Biochemist: The target is a bacterial lipoprotein with this sequence: MAGSQVGCGQPHGERKARAMTAPDTILVSRDPYAPIVTEHDGRLMYRIYIESGHASFYRDFPVDPDAVRVLRDDAERFYFLFAALHHPYQLSATNLSDAERERTFRTILFAGRDEVEAFMTELDRASNGAVANLLRIFTQADYRQLRAGRWFDMGAGTPAA

The starting design is a 91-residue minibinder: MSRGEGVTIEVRVRGREVEFSYRAAGRVAPRVRRLIRRLRMAFFLLAEYQEEPDYFRRVLKEARRVYRELKREGVNVSRVERVIRMFEALA

Predicted starting complex, target first:
């Protein structure tokens, strides 16, 4: 039972999702390299793809149906969550604790807009702009507004061209 | 400036397995490194999600875009081209 599941930095080989069961069903997808929401044997996952040096990883995060509805319906919160998770999970030493991860999901998916903006600003400043930079790469977000603490209605729900 | 000259991408796909690496004679420009990482991820996604046709086609379009950029940078992409054609046949 050693180690996290295959998706936490294992090589490109079959990420155990290929067992003899049916393949994952994609419930939510957006642009390439953006996260997906999958279903497999009744388990719902928010799967992100992390680039770290020369390697690529999948990281799966369990979600419930309420989270899936938000991820489907609110492209901005979808991408905010991706940006909040990508940086800390690039290295195992910086992974969020269970409590930090739970707070991150709860806040970004379910809190009011002002609270989400304060939270995203805090994360971005703590990472020296890595959060805003991920959104600049994957979306049409106005990077200067993100760095100034304005996150909603700044283009983060629209994929990069 | 050494953009993509002297870089060779090695790739082979068997079913859902992707073997992807590159060789370089020297330091690789940051833009070329980013393009290589994106291409690797695109091939993993294509191999993994062959049964999701809308997603597969979107990723394939991105893989072709990245391939053209790498070729423009002078990277040896001959093996990449063969893999792209293989995925195109599945689409």
């Amino acid at each position: 039972m050693a180690g996290s599941q295959v998706g936490c930095g294992q090589p490109h080989g079959e990420r155990k999702a290929r067992a003899m069961t049916a393949p994952d069903t994609i419930l939510v997808s957006r642009d390439p390299y953006a996260p997906i929401v999958t279903e497999h044997d009744g388990r719902l996952m928010y799967r992100i793809y992390i680039e770290s040096g020369h390697a690529s990883f999948y990281r799966d995060f369990p979600v419930d149906p309420d989270a899936v509805r938000v991820l489907r319906d609110d492209a901005e919160r979808f991408y905010f969550l991706f940006a909040a998770l990508h940086h800390p999970y690039q290295l195992s030493a910086t992974n969020l604790s269970d409590a930090e991860r739970e707070r991150t999901f709860r806040t970004i998916l379910f809190a009011g807009r002002d609270e989400v903006e304060a939270f995203m600003t805090e994360l971005d400043r703590a990472s020296n702009g890595a959060v805003a930079n991920l959104l600049r790469i994957f979306t049409q977000a106005d990077y200067r507004q993100l760095r100034a603490g304005r996150w909603f209605d700044m283009g983060a729900g629209t994929p990069a061209a | 400036m050494s953009r993509g000259e002297g870089v060779t991408i090695e790739v082979r796909v068997r079913g859902r397995e992707v073997e992807f690496s590159y060789r370089a004679a020297g330091r690789v420009a940051p833009r070329v490194r980013r393009l290589i990482r994106r291409l690797r991820m695109a091939f993993f996604l294509l191999a993994e999600y062959q049964e999701e046709p809308d997603y597969f086609r979107r990723v394939l379009k991105e893989a072709r875009r990245v391939y053209r950029e790498l070729k423009r940078e002078g990277v040896n992409v001959s093996r990449v081209e063969r893999v792209i054609r293989m995925f195109e046949a599945l689409a």

Where do they meet?

Structural biologist: The binder's first interface helix lies against target Y33 and strand residues including Y49, E51, S56 and Y58. The following loop and second helix cover target I26, S29, P32 and I36. Every structure and binding effect here is computed rather than measured.

Biochemist: The first round changes the binder from A to L at position 42 and F to M at position 44. What happens?

Structural biologist: The pair is predicted to boost binding and becomes the running best. A42 only grazes target Y33, whereas leucine packs against it. F44 skims target R15 and S56, while flexible methionine settles on Y58. Binder R38 loses its backbone hydrogen bond to target Y33, and M41 leaves target S56. Better packing may outweigh those losses, but neither change can be credited alone.

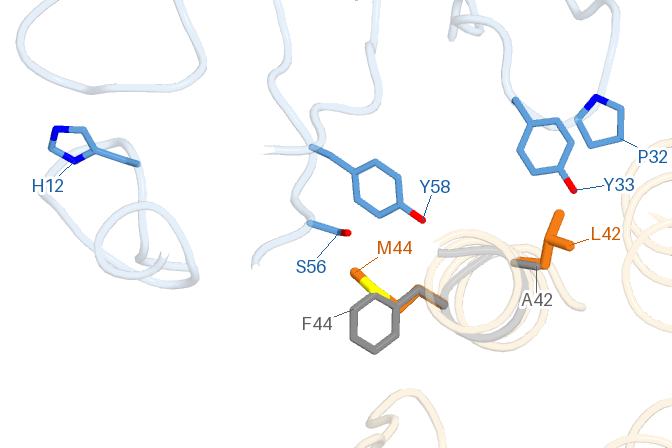
A to L at position 42 and F to M at position 44 near target Y33, S56 and Y58, with old side chains gray, new ones orange and target residues blue. Only one of the repeated predictions is pictured each time, with dashes for its possible hydrogen bonds; some don't hold up in repeat predictions, and the text doesn't count them.

Biochemist: What about L to P at position 45?

Structural biologist: The modelled interaction gets much stronger, so proline is carried forward. Leucine rests on target Y58, proline on target Y49. Binder L42 and V59 also gain contact with target P32, and M44 with target F57. Proline usually disturbs helices, but here its compact ring may let the neighbors sit closer.

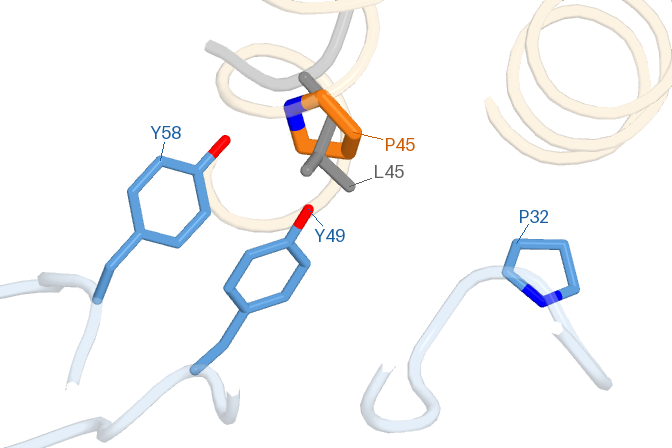
L to P at position 45, with target P32, Y49 and Y58.

Biochemist: And R to Y at position 40?

Structural biologist: That is a large predicted loss, and arginine stays. In the running best, it forms a salt bridge with target E51 and hydrogen bonds to S56 and the H54 backbone. Uncharged tyrosine merely leans on S56. Binder M44 also leaves target Y58. A new salt bridge from binder E48 to target R47 apparently cannot compensate.

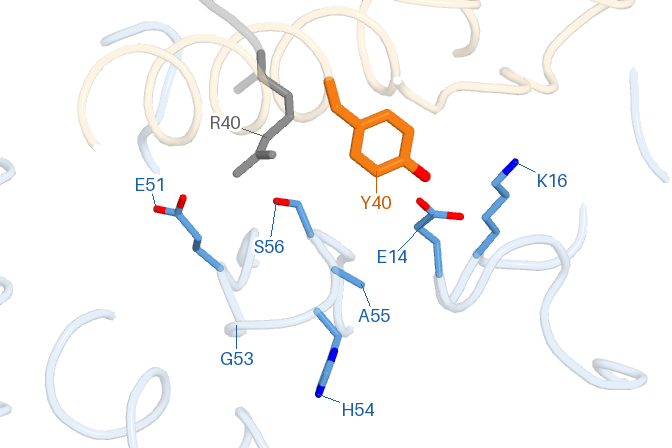
R to Y at position 40, beside target E51, H54 and S56.

Biochemist: How do E to D at position 62 and V to E at position 66 fare?

Structural biologist: They are computed to be highly unfavorable and are dropped. E62 lies against target P32 and Y33, hydrogen bonding to the tyrosine, which V66 just brushes. The variant cannot be placed reliably. Shorter aspartate may fall out of reach, or the added charge may suit the aromatic surface poorly.

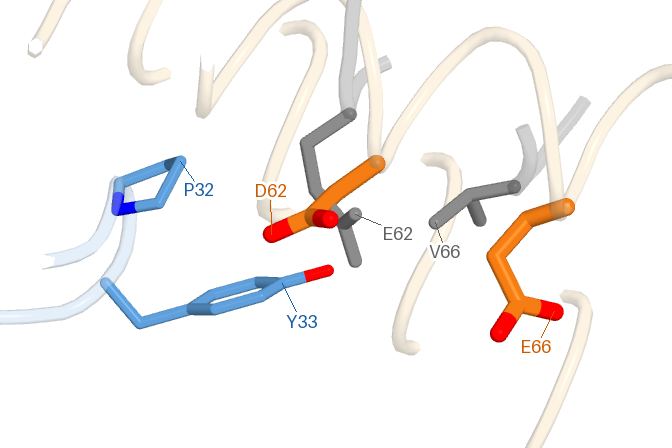
E to D at position 62 and V to E at position 66, overlaid on the earlier pose near target P32 and Y33.

Biochemist: Take L to Y at position 42 with M to Q at position 44.

Structural biologist: By the model, this variant is far less likely to bind, so the running best stands. L42 covers target P32 and Y33, and M44 covers target S56, F57 and Y58. No dependable pose emerges. Tyrosine's bulk or glutamine's polarity could spoil this largely hydrophobic packing.

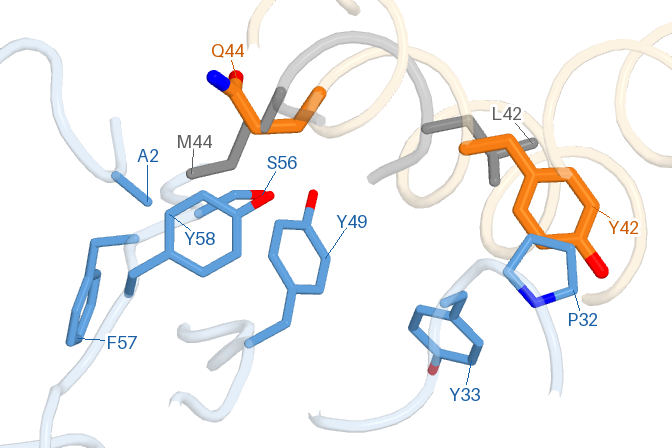
L to Y at position 42 and M to Q at position 44, with target P32, Y33, F57 and Y58.

Biochemist: What does L to I at position 42 do alone?

Structural biologist: It is predicted to diminish binding sharply, and leucine is kept. Leucine fits against target P32 and Y33, but with isoleucine the binder's placement is uncertain. The two are equal in size and both hydrophobic, which suggests that branching next to the backbone fits badly here.

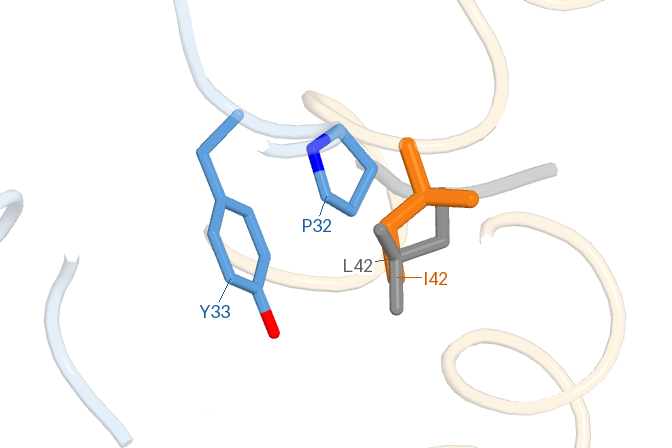
L to I at position 42, beside target P32 and Y33.

Biochemist: And R to M at position 16, in a binder loop?

Structural biologist: The modelled interaction gets much weaker, so R16 remains. It sits near target R18, and removing that like-charge pairing might have been expected to help. Yet the variant has no trustworthy pose. The contacts don't explain this result.

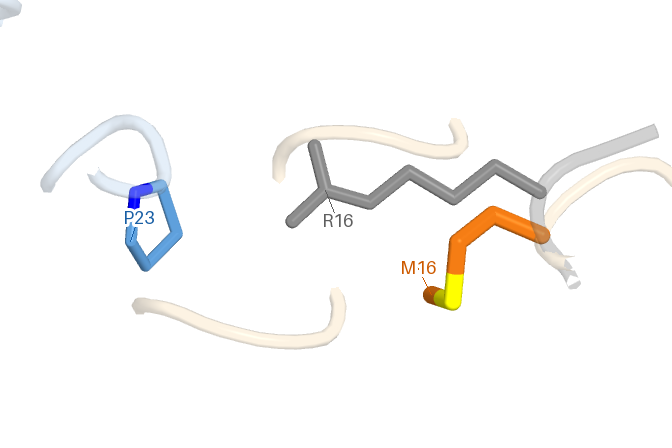
R to M at position 16, overlaid on the earlier pose near target P23.

Biochemist: What comes of R to D at position 58?

Structural biologist: A steep predicted loss, and the change is discarded. From the second helix, arginine hydrogen bonds to target S29 and the R30 backbone. The new contacts are uncertain, but short, negative aspartate cannot donate hydrogen bonds as arginine does, which may account for the loss.

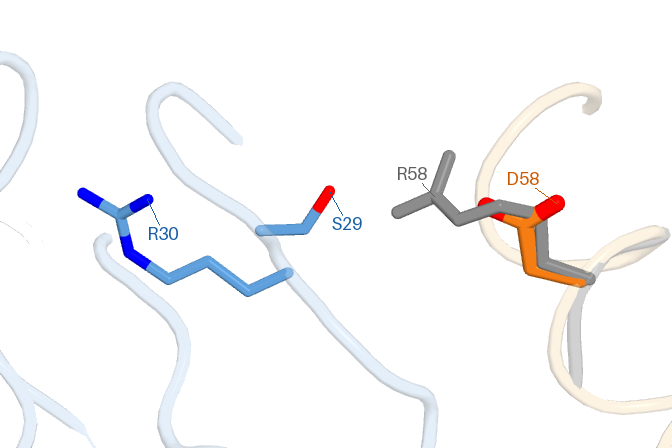
R to D at position 58, placed on the earlier pose with target S29 and R30.

Biochemist: How about E to R at position 52?

Structural biologist: It is computed to be very unfavorable, so glutamate stays. This loop residue rests against target I26, while the arginine variant finds no convincing placement. Charge reversal or extra length might matter, though that packing contact alone gives no clear reason.

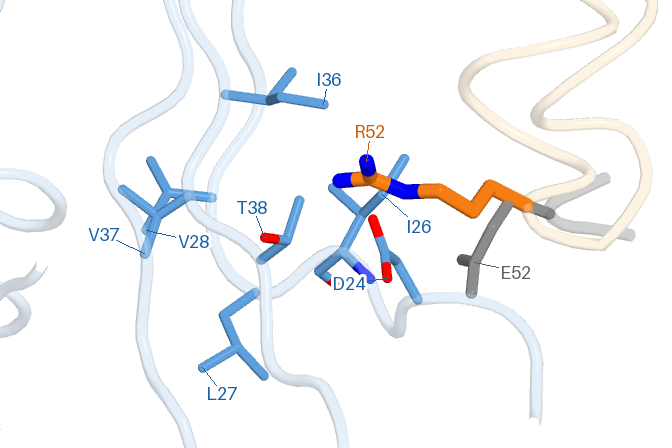
E to R at position 52, overlaid on the earlier pose near target D24, I26 and I36.

Biochemist: Suppose E to K at position 48 accompanies E to R at position 52.

Structural biologist: Binding is again predicted to diminish greatly, and neither is kept. Lysine could in principle relieve repulsion between binder E48 and target D24, but the pose remains unreliable. Replacing E52 against target I26 is already damaging alone, so we learn only that lysine doesn't rescue it.

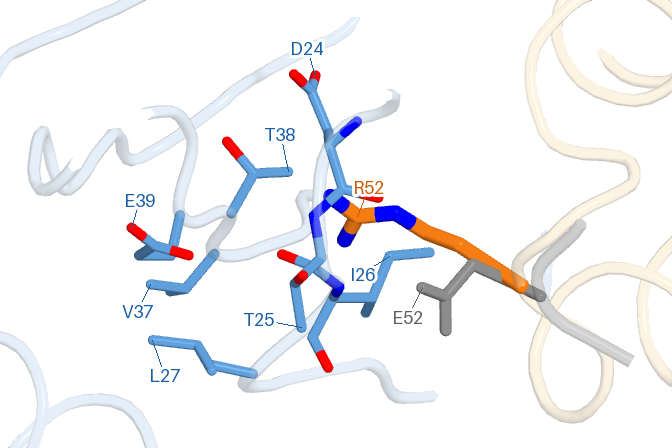
E to R at position 52, placed on the earlier pose with target D24, I26 and T38.

Biochemist: What about M to W at position 44 with Y to R at position 55?

Structural biologist: The model makes this design much less likely to bind, leaving the running best unchanged. M44 lies along target S56, F57 and Y58. Binder Y55 contacts target I26, S29 and I36 and hydrogen bonds to target Y49. Tryptophan may crowd the strand, or arginine may bring charge against the isoleucines, but there is no credible pose to check.

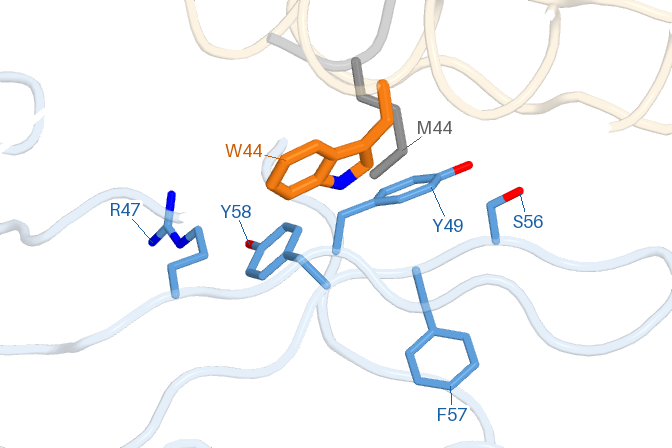
M to W at position 44, with target Y49, S56, F57 and Y58.

Biochemist: And M to A at position 41?

Structural biologist: The predicted loss is large, and alanine is rejected. Methionine reaches target Y33, E51 and F138, whereas alanine scarcely meets E51. Its lone methyl group probably leaves a gap in the interface.

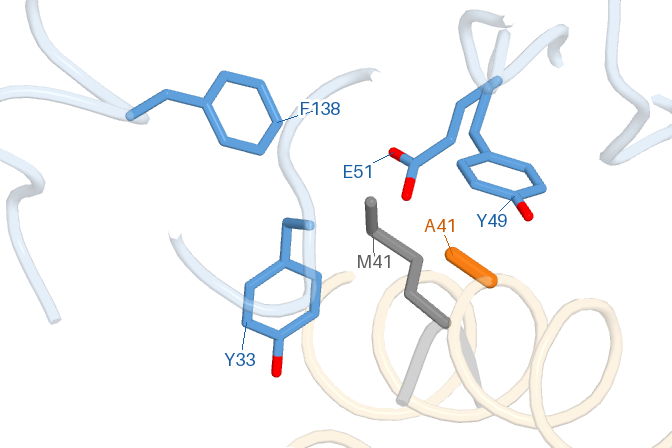
M to A at position 41, among target Y33, Y49, E51 and F138.

Biochemist: What follows from P to V at position 45 and R to I at position 58?

Structural biologist: Together they are computed to be strongly unfavorable and are set aside. Valine still touches target Y49, while isoleucine trades arginine's hydrogen bonds to target S29 and R30 for contact with P32. The binder shifts, separating its R37, L42 and M44 from target E51, P32 and F57, respectively. Either change could be responsible.

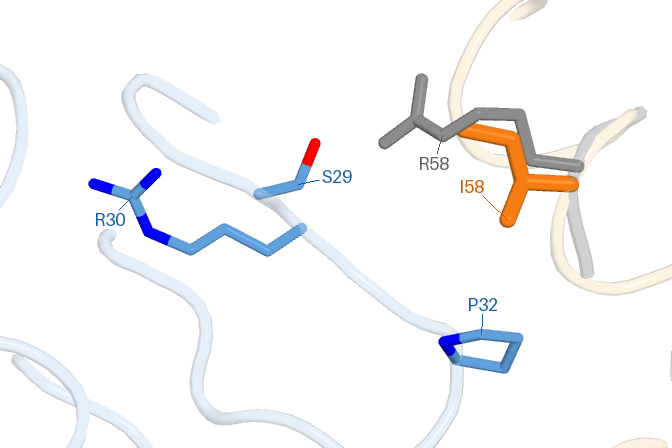
R to I at position 58, with target S29, R30 and P32.

Biochemist: How does M to I at position 41 fare?

Structural biologist: The modelled interaction gets stronger, making this the running best. Isoleucine keeps the contact with target E51 and exchanges target Y33 and F138 for target Y49. Binder R40 gains packing against target S56, while M44 leaves target Y58. Taken with alanine's result, this suggests the position needs hydrophobic bulk and suits a compact, branched shape.

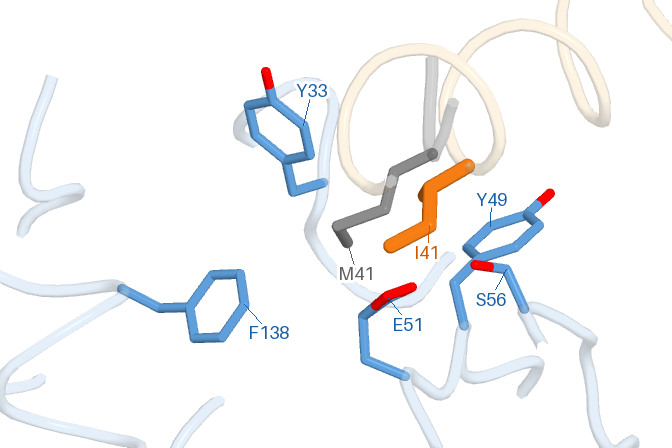
M to I at position 41, among target Y33, Y49, E51 and F138.

Biochemist: And Y to D at position 55 with E to K at position 62?

Structural biologist: That pair brings a large predicted loss and is not adopted. Y55 covers target I26, S29 and I36, while E62 meets target P32 and hydrogen bonds to Y33. The variant's placement is uncertain. Losing either the aromatic ring or the hydrogen bond acceptor could be costly.

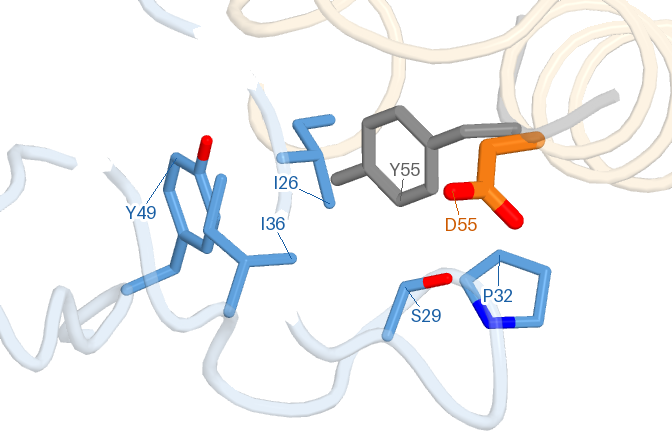
Y to D at position 55, overlaid on the earlier pose near target I26, S29 and I36.

Biochemist: Which design is best overall?

Structural biologist: The one carrying I41, L42, M44 and P45. Its interface is confidently predicted, and by the model it is far more likely to bind than the start. Its sequence is: MSRGEGVTIEVRVRGREVEFSYRAAGRVAPRVRRLIRRLRILFMPLAEYQEEPDYFRRVLKEARRVYRELKREGVNVSRVERVIRMFEALA

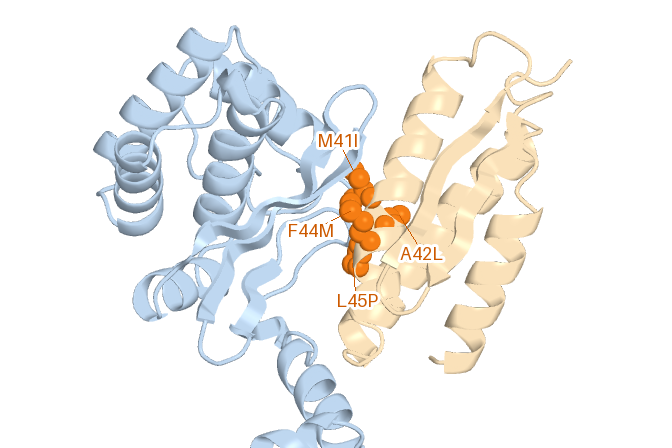
The whole final complex, with the target pale blue, the binder pale orange and side chains that differ from the start as orange spheres.

Biochemist: So what does this target want from a binder?

Structural biologist: The predictions favor a closely fitted hydrophobic patch on the first helix: isoleucine at 41 and proline at 45 against target Y49, leucine at 42 against target P32 and Y33, and methionine at 44 along target Y49, S56 and F57. Around it, they favor hydrogen-bonding arginines at 40 and 58, glutamate at 52 beside target I26 and, less explicably, arginine at 16. Aromatic Y55 and hydrogen-bonding E62 also look worth keeping on the binder, though their evidence, like that for M44, comes only from paired changes.

They argue against a tiny side chain at 41, isoleucine at 42, tyrosine at 40, and charge reversal at 52 or 58. Shape appears to matter along with hydrophobicity, since the isoleucine favored at 41 is disfavored just one residue along.